# Reshaping a nanobody against a bacterial HhH-GPD protein

A tyrosine in a loop of the target, a bacterial HhH-GPD domain-containing protein, marked the site where several side chains of a nanobody converged. All structures and binding effects described here were computed, and none was measured.

Target sequence: MWIPPKSPYDLLQERYWPNDWKILIVCLMLNQTSRKQVEPMIERFFDKWPTASDAAFADEEEMREVVKSLGMYNRRVKTIKNMSNQYLSGFENAKELYGCGKYADDAYRIFMKGDWQDVEPNDQALNKYHDWLKEENNVSV

Starting nanobody sequence: QVQLQESGGGLVQAGGSLRLSCAASGSIEDIYGMTWYRQAPGKQREWVATMFDNGTKNYASSVEGRFTLSRDNAKNTVYLQMNSLKPEDTAVYYCNLFYSGRRYWGQGTQVTVSS

This is the structural model for those sequences.
Amino acid sequence: MWIPPKSPYDLLQERYWPNDWKILIVCLMLNQTSRKQVEPMIERFFDKWPTASDAAFADEEEMREVVKSLGMYNRRVKTIKNMSNQYLSGFENAKELYGCGKYADDAYRIFMKGDWQDVEPNDQALNKYHDWLKEENNVSV
Amino acid sequence: QVQLQESGGGLVQAGGSLRLSCAASGSIEDIYGMTWYRQAPGKQREWVATMFDNGTKNYASSVEGRFTLSRDNAKNTVYLQMNSLKPEDTAVYYCNLFYSGRRYWGQGTQVTVSS
């Protein structure tokens, strides 16, 4: 069983392992935002909607209010609900899921699948974690 | 109920092109995305590409740059343009549609790329 190590960077994704849906939600929230914007609200989001089913069937107006501080909140609500519905039906690659591209796929591979060695992140924070992980495993010497 | 029909498969030489079509019938207002999978003999089904209702397109790394998704909303059809085909692309290609929280599958269309 793959267990991603805790890094000195304390990425938000590290906090939610082994919950893959929550890790994917964090990736969606970080799209066109910053950690400083997401961190104050993400626990409130998960308090209201702790599972993919809760999010999929959530009241849209209520969810809009929780994600409002991140901007683009109508689009974010649609993305979260659509991704959560697809998640419940199953997936093989994170890029199959609504709103999930390379960033979410890289994070999913690193934190959930453990096939991190072949991942080449473009995201700065994810890349710092990935470089640190290489050093911890003496892969790059 | 939603029904899917794939078409456009066939035999082509390496380097050639094919265009697959996936036509959806029925009520389609809540379609989140339309996805192509493929399965070669003796292999697991593999995700190829997805087009979402917002126009976003995602591709597997093995096909990116060679395959292109497009959509004709008037015909409720998604196309997969496959260029620079390789023998490794030989498979049955399946269209999959996500509608009202459910997945719907087509019957598949065979693509064979000869060397």

Residues are numbered sequentially along each chain, without an antibody numbering scheme. The tyrosine was target Y98, distinct from binder F98. Each round made substitutions in the running best, initially the starting nanobody.

## Round 1: Y32V

Y32V made for a better binder in the prediction. This CDR1 tyrosine had rested against target N82 and Y98, and valine kept those contacts. A compact hydrophobic side chain may have fitted the space more comfortably than an aromatic ring. Y32V was carried forward.

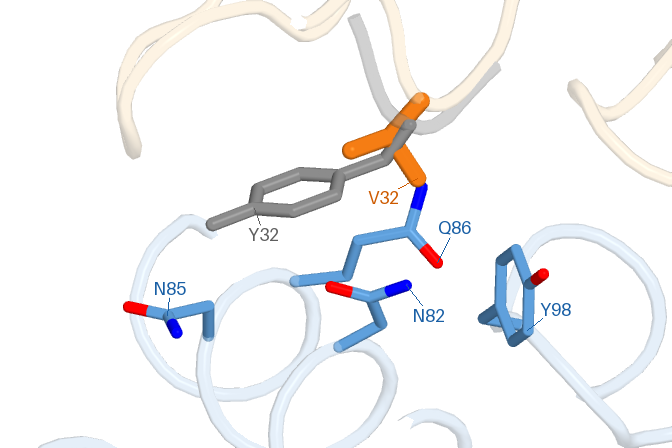
Y32V is shown with target N82, N85, Q86 and Y98, with the old side chain gray, the new one orange and target residues blue. Each close-up shows one of several predicted models, with close polar atoms joined by dashes; the text follows the consensus of the predictions, so the two can differ.

## Round 2: N58M and F98T

Once N58M and F98T were made, the binder was predicted to grip far more loosely than the running best. In CDR2, N58 had hydrogen-bonded to the backbone of target K95 and C100, which methionine's side chain cannot do. In CDR3, F98 had lain against target N85 and Q86, and threonine offers much less surface. The variant could not be placed reliably on the target, and the pairing left each substitution's share unknown. Both were dropped.

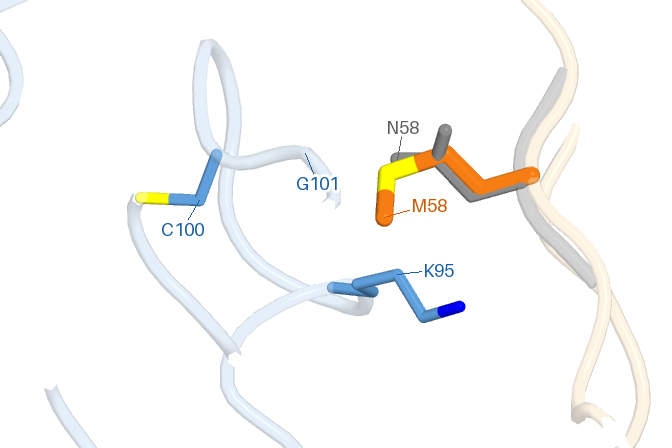
N58M is shown near target K95, C100 and G101, with the variant laid onto the earlier design's pose.

## Round 3: F52W

The F52W variant lost predicted affinity. Tryptophan at this CDR2 position touched target E96, L97 and Y98, just as phenylalanine had. The contacts did not explain the loss, though the larger ring may have been harder to accommodate. F52 stayed.

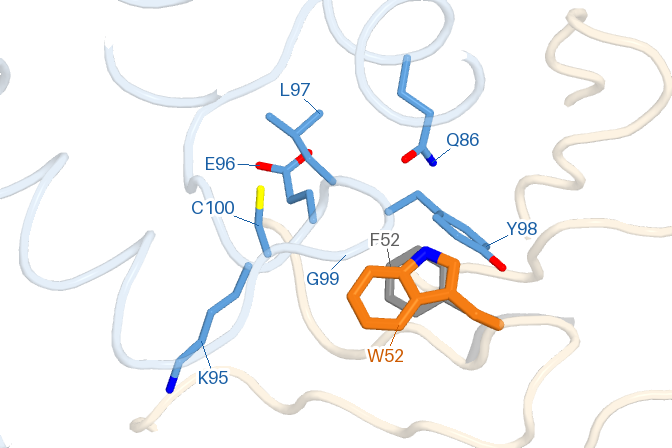
F52W is shown with target residues including E96, L97 and Y98.

## Round 4: T56D

T56D rendered the binder neither more nor less potent in the model. Neither side chain at this CDR2 position made lasting contact with the target, so the new charge had no evident partner. It was not kept.

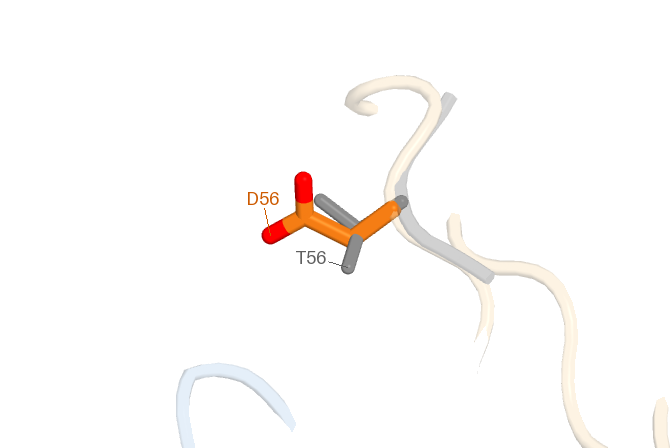
T56D is shown, with no target residue close enough to draw.

## Round 5: M34Y

For the M34Y variant, predicted binding persisted essentially unchanged. Both methionine and tyrosine at this CDR1 position lacked stable contact with the target. The running best retained M34.

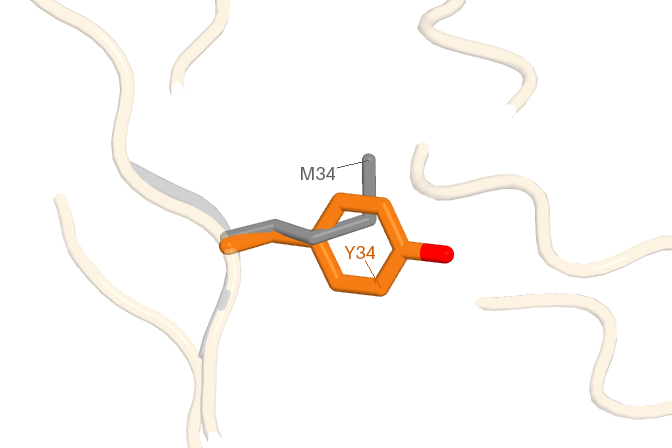
M34Y is shown without target residues, as none lay near enough.

## Round 6: V32I and D53E

V32I with D53E made for a binder of about the same computed affinity. Isoleucine met target N82 and Y98 as valine had. In CDR2, glutamate preserved aspartate's salt bridge to target K78 and its hydrogen bond and packing with target Y98. Elsewhere, binder N54 gained packing and a hydrogen bond with that tyrosine, while binder R103 lost its hydrogen bond to target S89. These shifts may have offset each other. Neither substitution was kept.

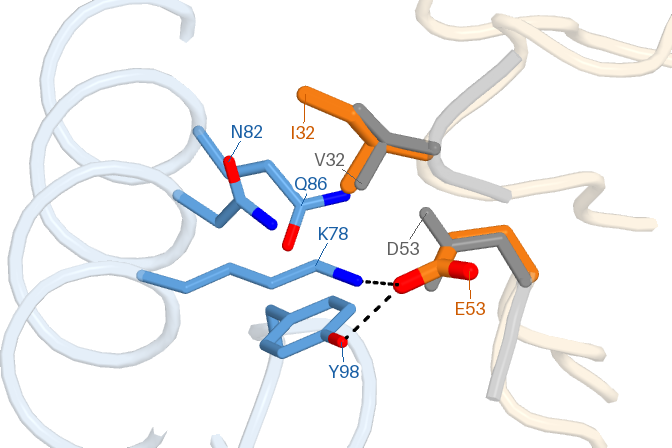
V32I and D53E are shown with target K78, N82, Q86 and Y98.

## Round 7: I31F and N54D

With I31F and N54D, the binder was expected to grip more tightly than the running best. Position 31, in CDR1, had no persistent target contact before or after. In CDR2, N54 had only grazed target Y98, and aspartate also brushed target R75. A negative charge near that arginine plausibly helped, but neither substitution was tested alone. Both were carried forward.

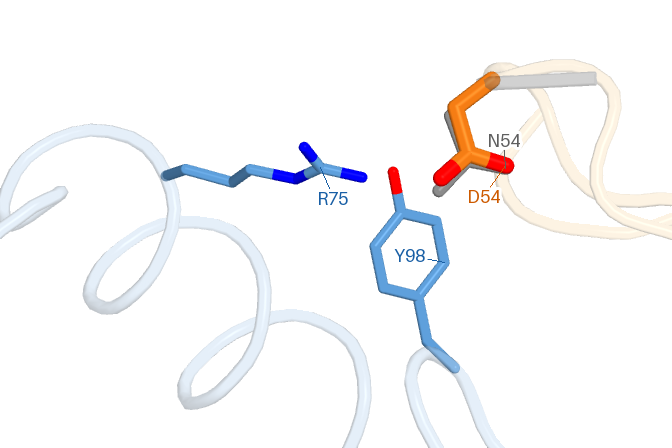
N54D is shown with target R75 and Y98.

## Round 8: F52Y

The F52Y variant suffered a large loss of predicted affinity. Tyrosine kept phenylalanine's packing on target E96, L97 and Y98, added hydrogen bonds to their backbone, and met target Q86 through packing and hydrogen bonding.

The costs appeared elsewhere. Binder D53 stopped packing against target Y98, the backbone of binder Y59 lost its hydrogen bond to target K95, and binder R103 lost its bond to target S89. Accommodating the hydroxyl may have shifted the whole interface, a reminder that new hydrogen bonds need not bring a net gain. F52 stayed.

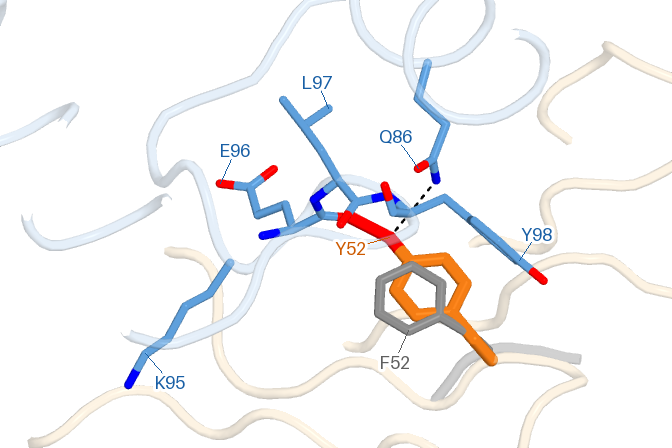
F52Y is shown with target Q86, K95, E96, L97 and Y98.

## Round 9: V32W

V32W rendered the binder far less potent in the prediction. Tryptophan retained valine's contacts with target N82 and Y98 and also reached target N85. Since valine had outperformed tyrosine and isoleucine had been tolerated in a pair, the likely reading was that large rings crowded this spot. V32 stayed.

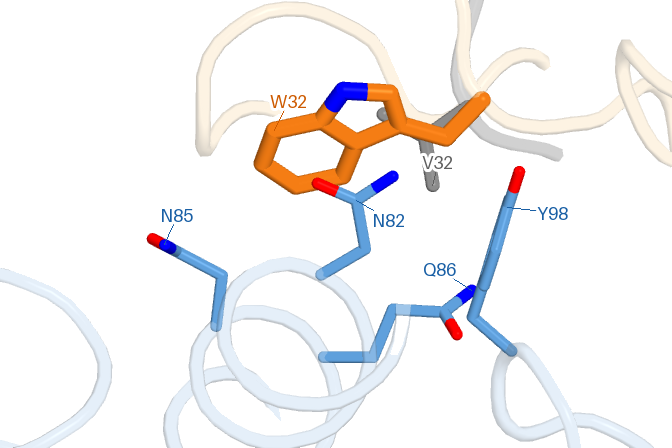
V32W is shown with target N82, N85, Q86 and Y98.

## Round 10: N58E

For the N58E variant, predicted binding deteriorated sharply, and no dependable bound arrangement emerged. Asparagine had lain against target K95 and hydrogen-bonded to the backbone there and at C100. Glutamate is longer and its carboxylate cannot donate hydrogen bonds. Like the earlier methionine, it probably could not reproduce the short amide's fit, even with a lysine nearby. N58 stayed.

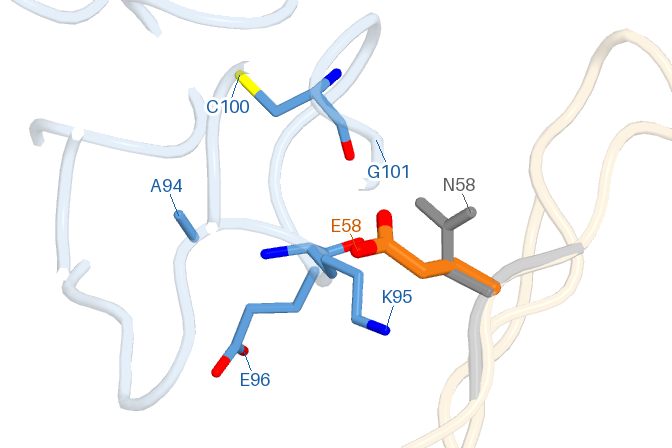
N58E is shown near target K95, E96 and C100, with the variant laid onto the earlier design's pose.

## Round 11: F98Y

F98Y made for a much worse binder in the model. The binder's phenylalanine had spread across target N85, Q86 and S89 in a helix, whereas tyrosine touched only Q86. The hydroxyl may have pushed the ring out of position, despite the polar surroundings. F98 stayed.

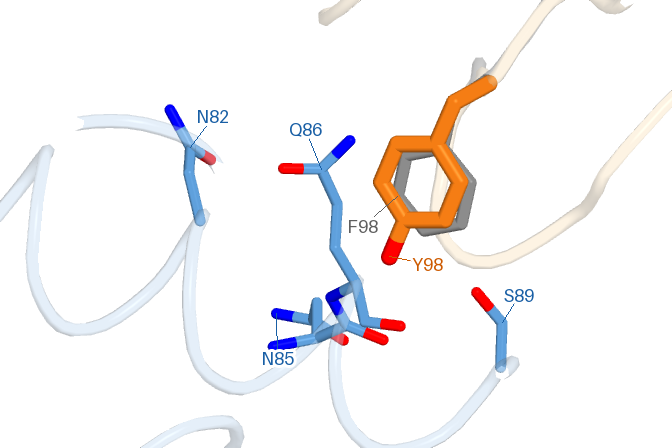
Binder F98Y is shown with target N82, N85, Q86 and S89.

## Round 12: M34Y

Once M34Y was made in a binder now carrying F31 and D54, the predicted grip was tighter than that of the running best. Neither side chain engaged the target steadily, so contacts offered no explanation. The same substitution had been neutral in round 5. An indirect effect on loop shape in the new background was possible, as was variation between predictions. M34Y was carried forward.

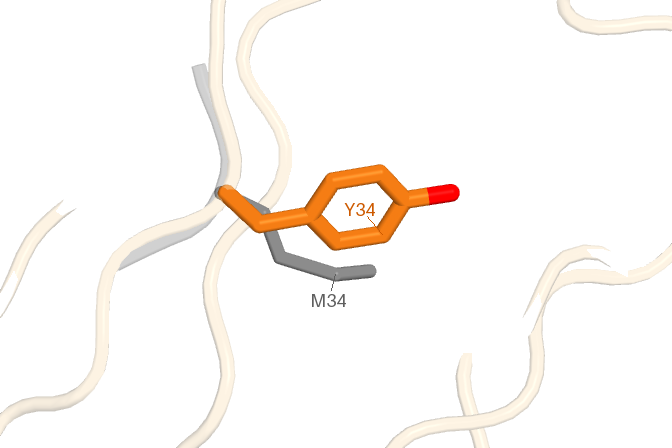
M34Y is shown, with the target too distant for any residue to appear.

## Round 13: D53E

The D53E variant roughly kept its predicted affinity. Glutamate reproduced the salt bridge to target K78 and the hydrogen bond and packing with target Y98, suggesting that either length of acid could serve. D53 stayed.

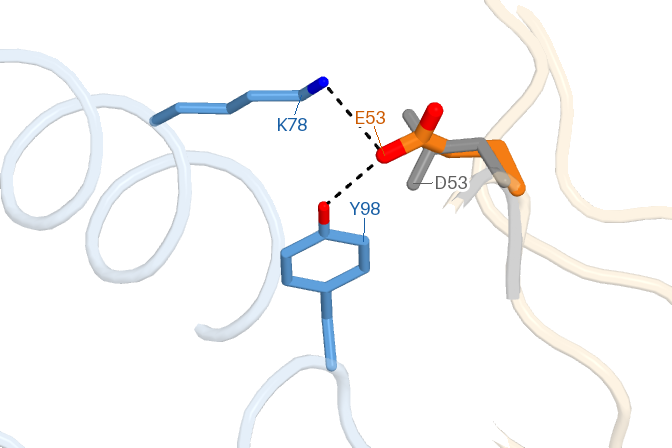
D53E is shown with target K78 and Y98.

## Round 14: D53L

D53L rendered the binder far less potent in the computation. Leucine only skimmed target K78 and Y98, losing aspartate's salt bridge and hydrogen bond, and binder Y59 lost its backbone bond to target K95. Set beside the tolerated glutamate, this pointed to the carboxylate as the important feature. D53 stayed.

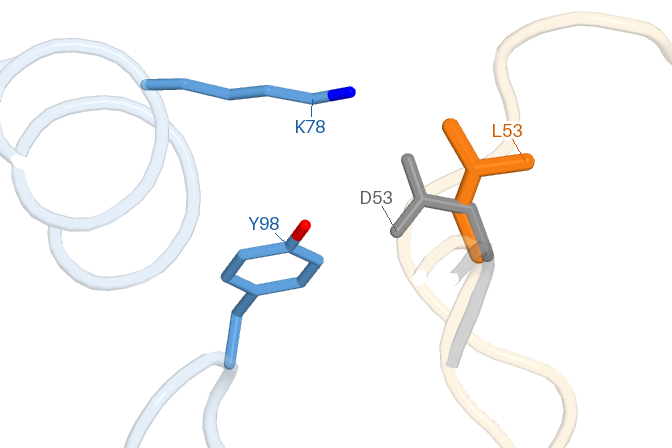
D53L is shown with target K78 and Y98.

## Round 15: F52Y and D54E

For the variant with F52Y and D54E, predicted binding deteriorated greatly. Tyrosine again hydrogen-bonded to the backbone of target E96, L97 and Y98, but no longer packed against E96. In the running best, D54 formed a salt bridge with target R75; glutamate lost it and merely grazed target Y98.

Binder E64 gained a salt bridge to target K95, while binder V32, Y37 and D53 lost packing with target Q86, E96 and Y98, respectively. F52Y alone had already been very costly, so the effect of D54E remained uncertain. Both were dropped.

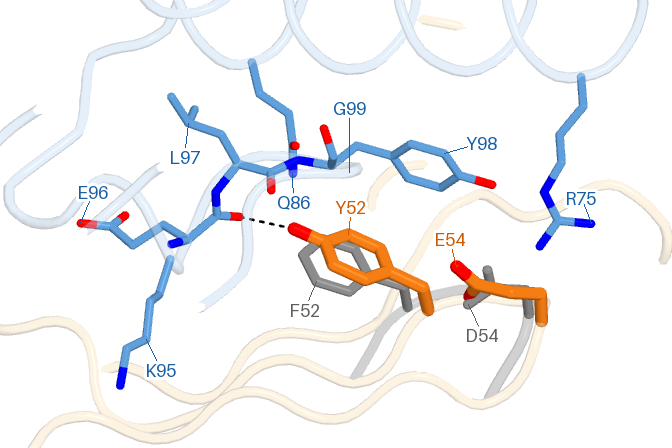
F52Y and D54E are shown with target residues including R75, E96, L97 and Y98.

## The resulting design

The best design overall came from round 12. It carried I31F, Y32V, M34Y and N54D and was predicted to bind far better than the starting nanobody, with a confidently modelled interface.

Final sequence: QVQLQESGGGLVQAGGSLRLSCAASGSIEDFVGYTWYRQAPGKQREWVATMFDDGTKNYASSVEGRFTLSRDNAKNTVYLQMNSLKPEDTAVYYCNLFYSGRRYWGQGTQVTVSS

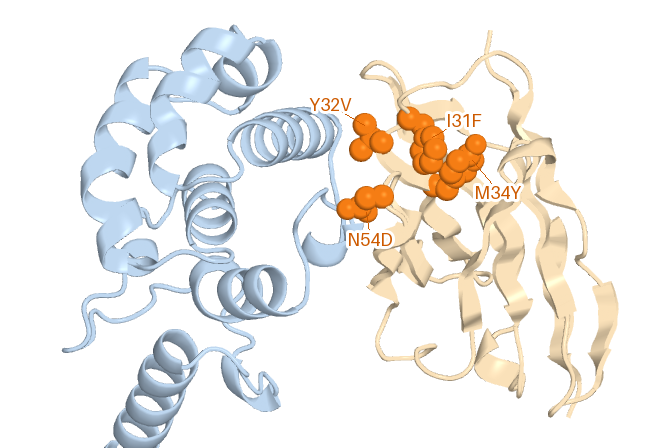
The final complex is shown with the target pale blue, the binder pale orange and side chains that differ from the start as orange spheres.

## What this target wants from a binder

The predictions favored surrounding target Y98 with a small branched hydrophobe at binder position 32, phenylalanine at 52 and an acid at 53, which also paired with target K78. They favored asparagine at binder 58 against the target's loop backbone and phenylalanine at binder 98 against the helix. Aspartate at binder 54 suited target R75, although its benefit was never isolated.

Binder Y37, W47, Y59 and R103 supported the modelled interface along target S89 to E96 but were never varied. Binder F31 and Y34 came with predicted gains despite having no steady target contact.

The predictions argued against large rings at binder 32, tryptophan or tyrosine at 52, leucine at 53, glutamate at 58 and tyrosine at 98. At these positions, a close fit with the appropriate chemistry appeared to matter more than extra bulk or added hydrogen bonds.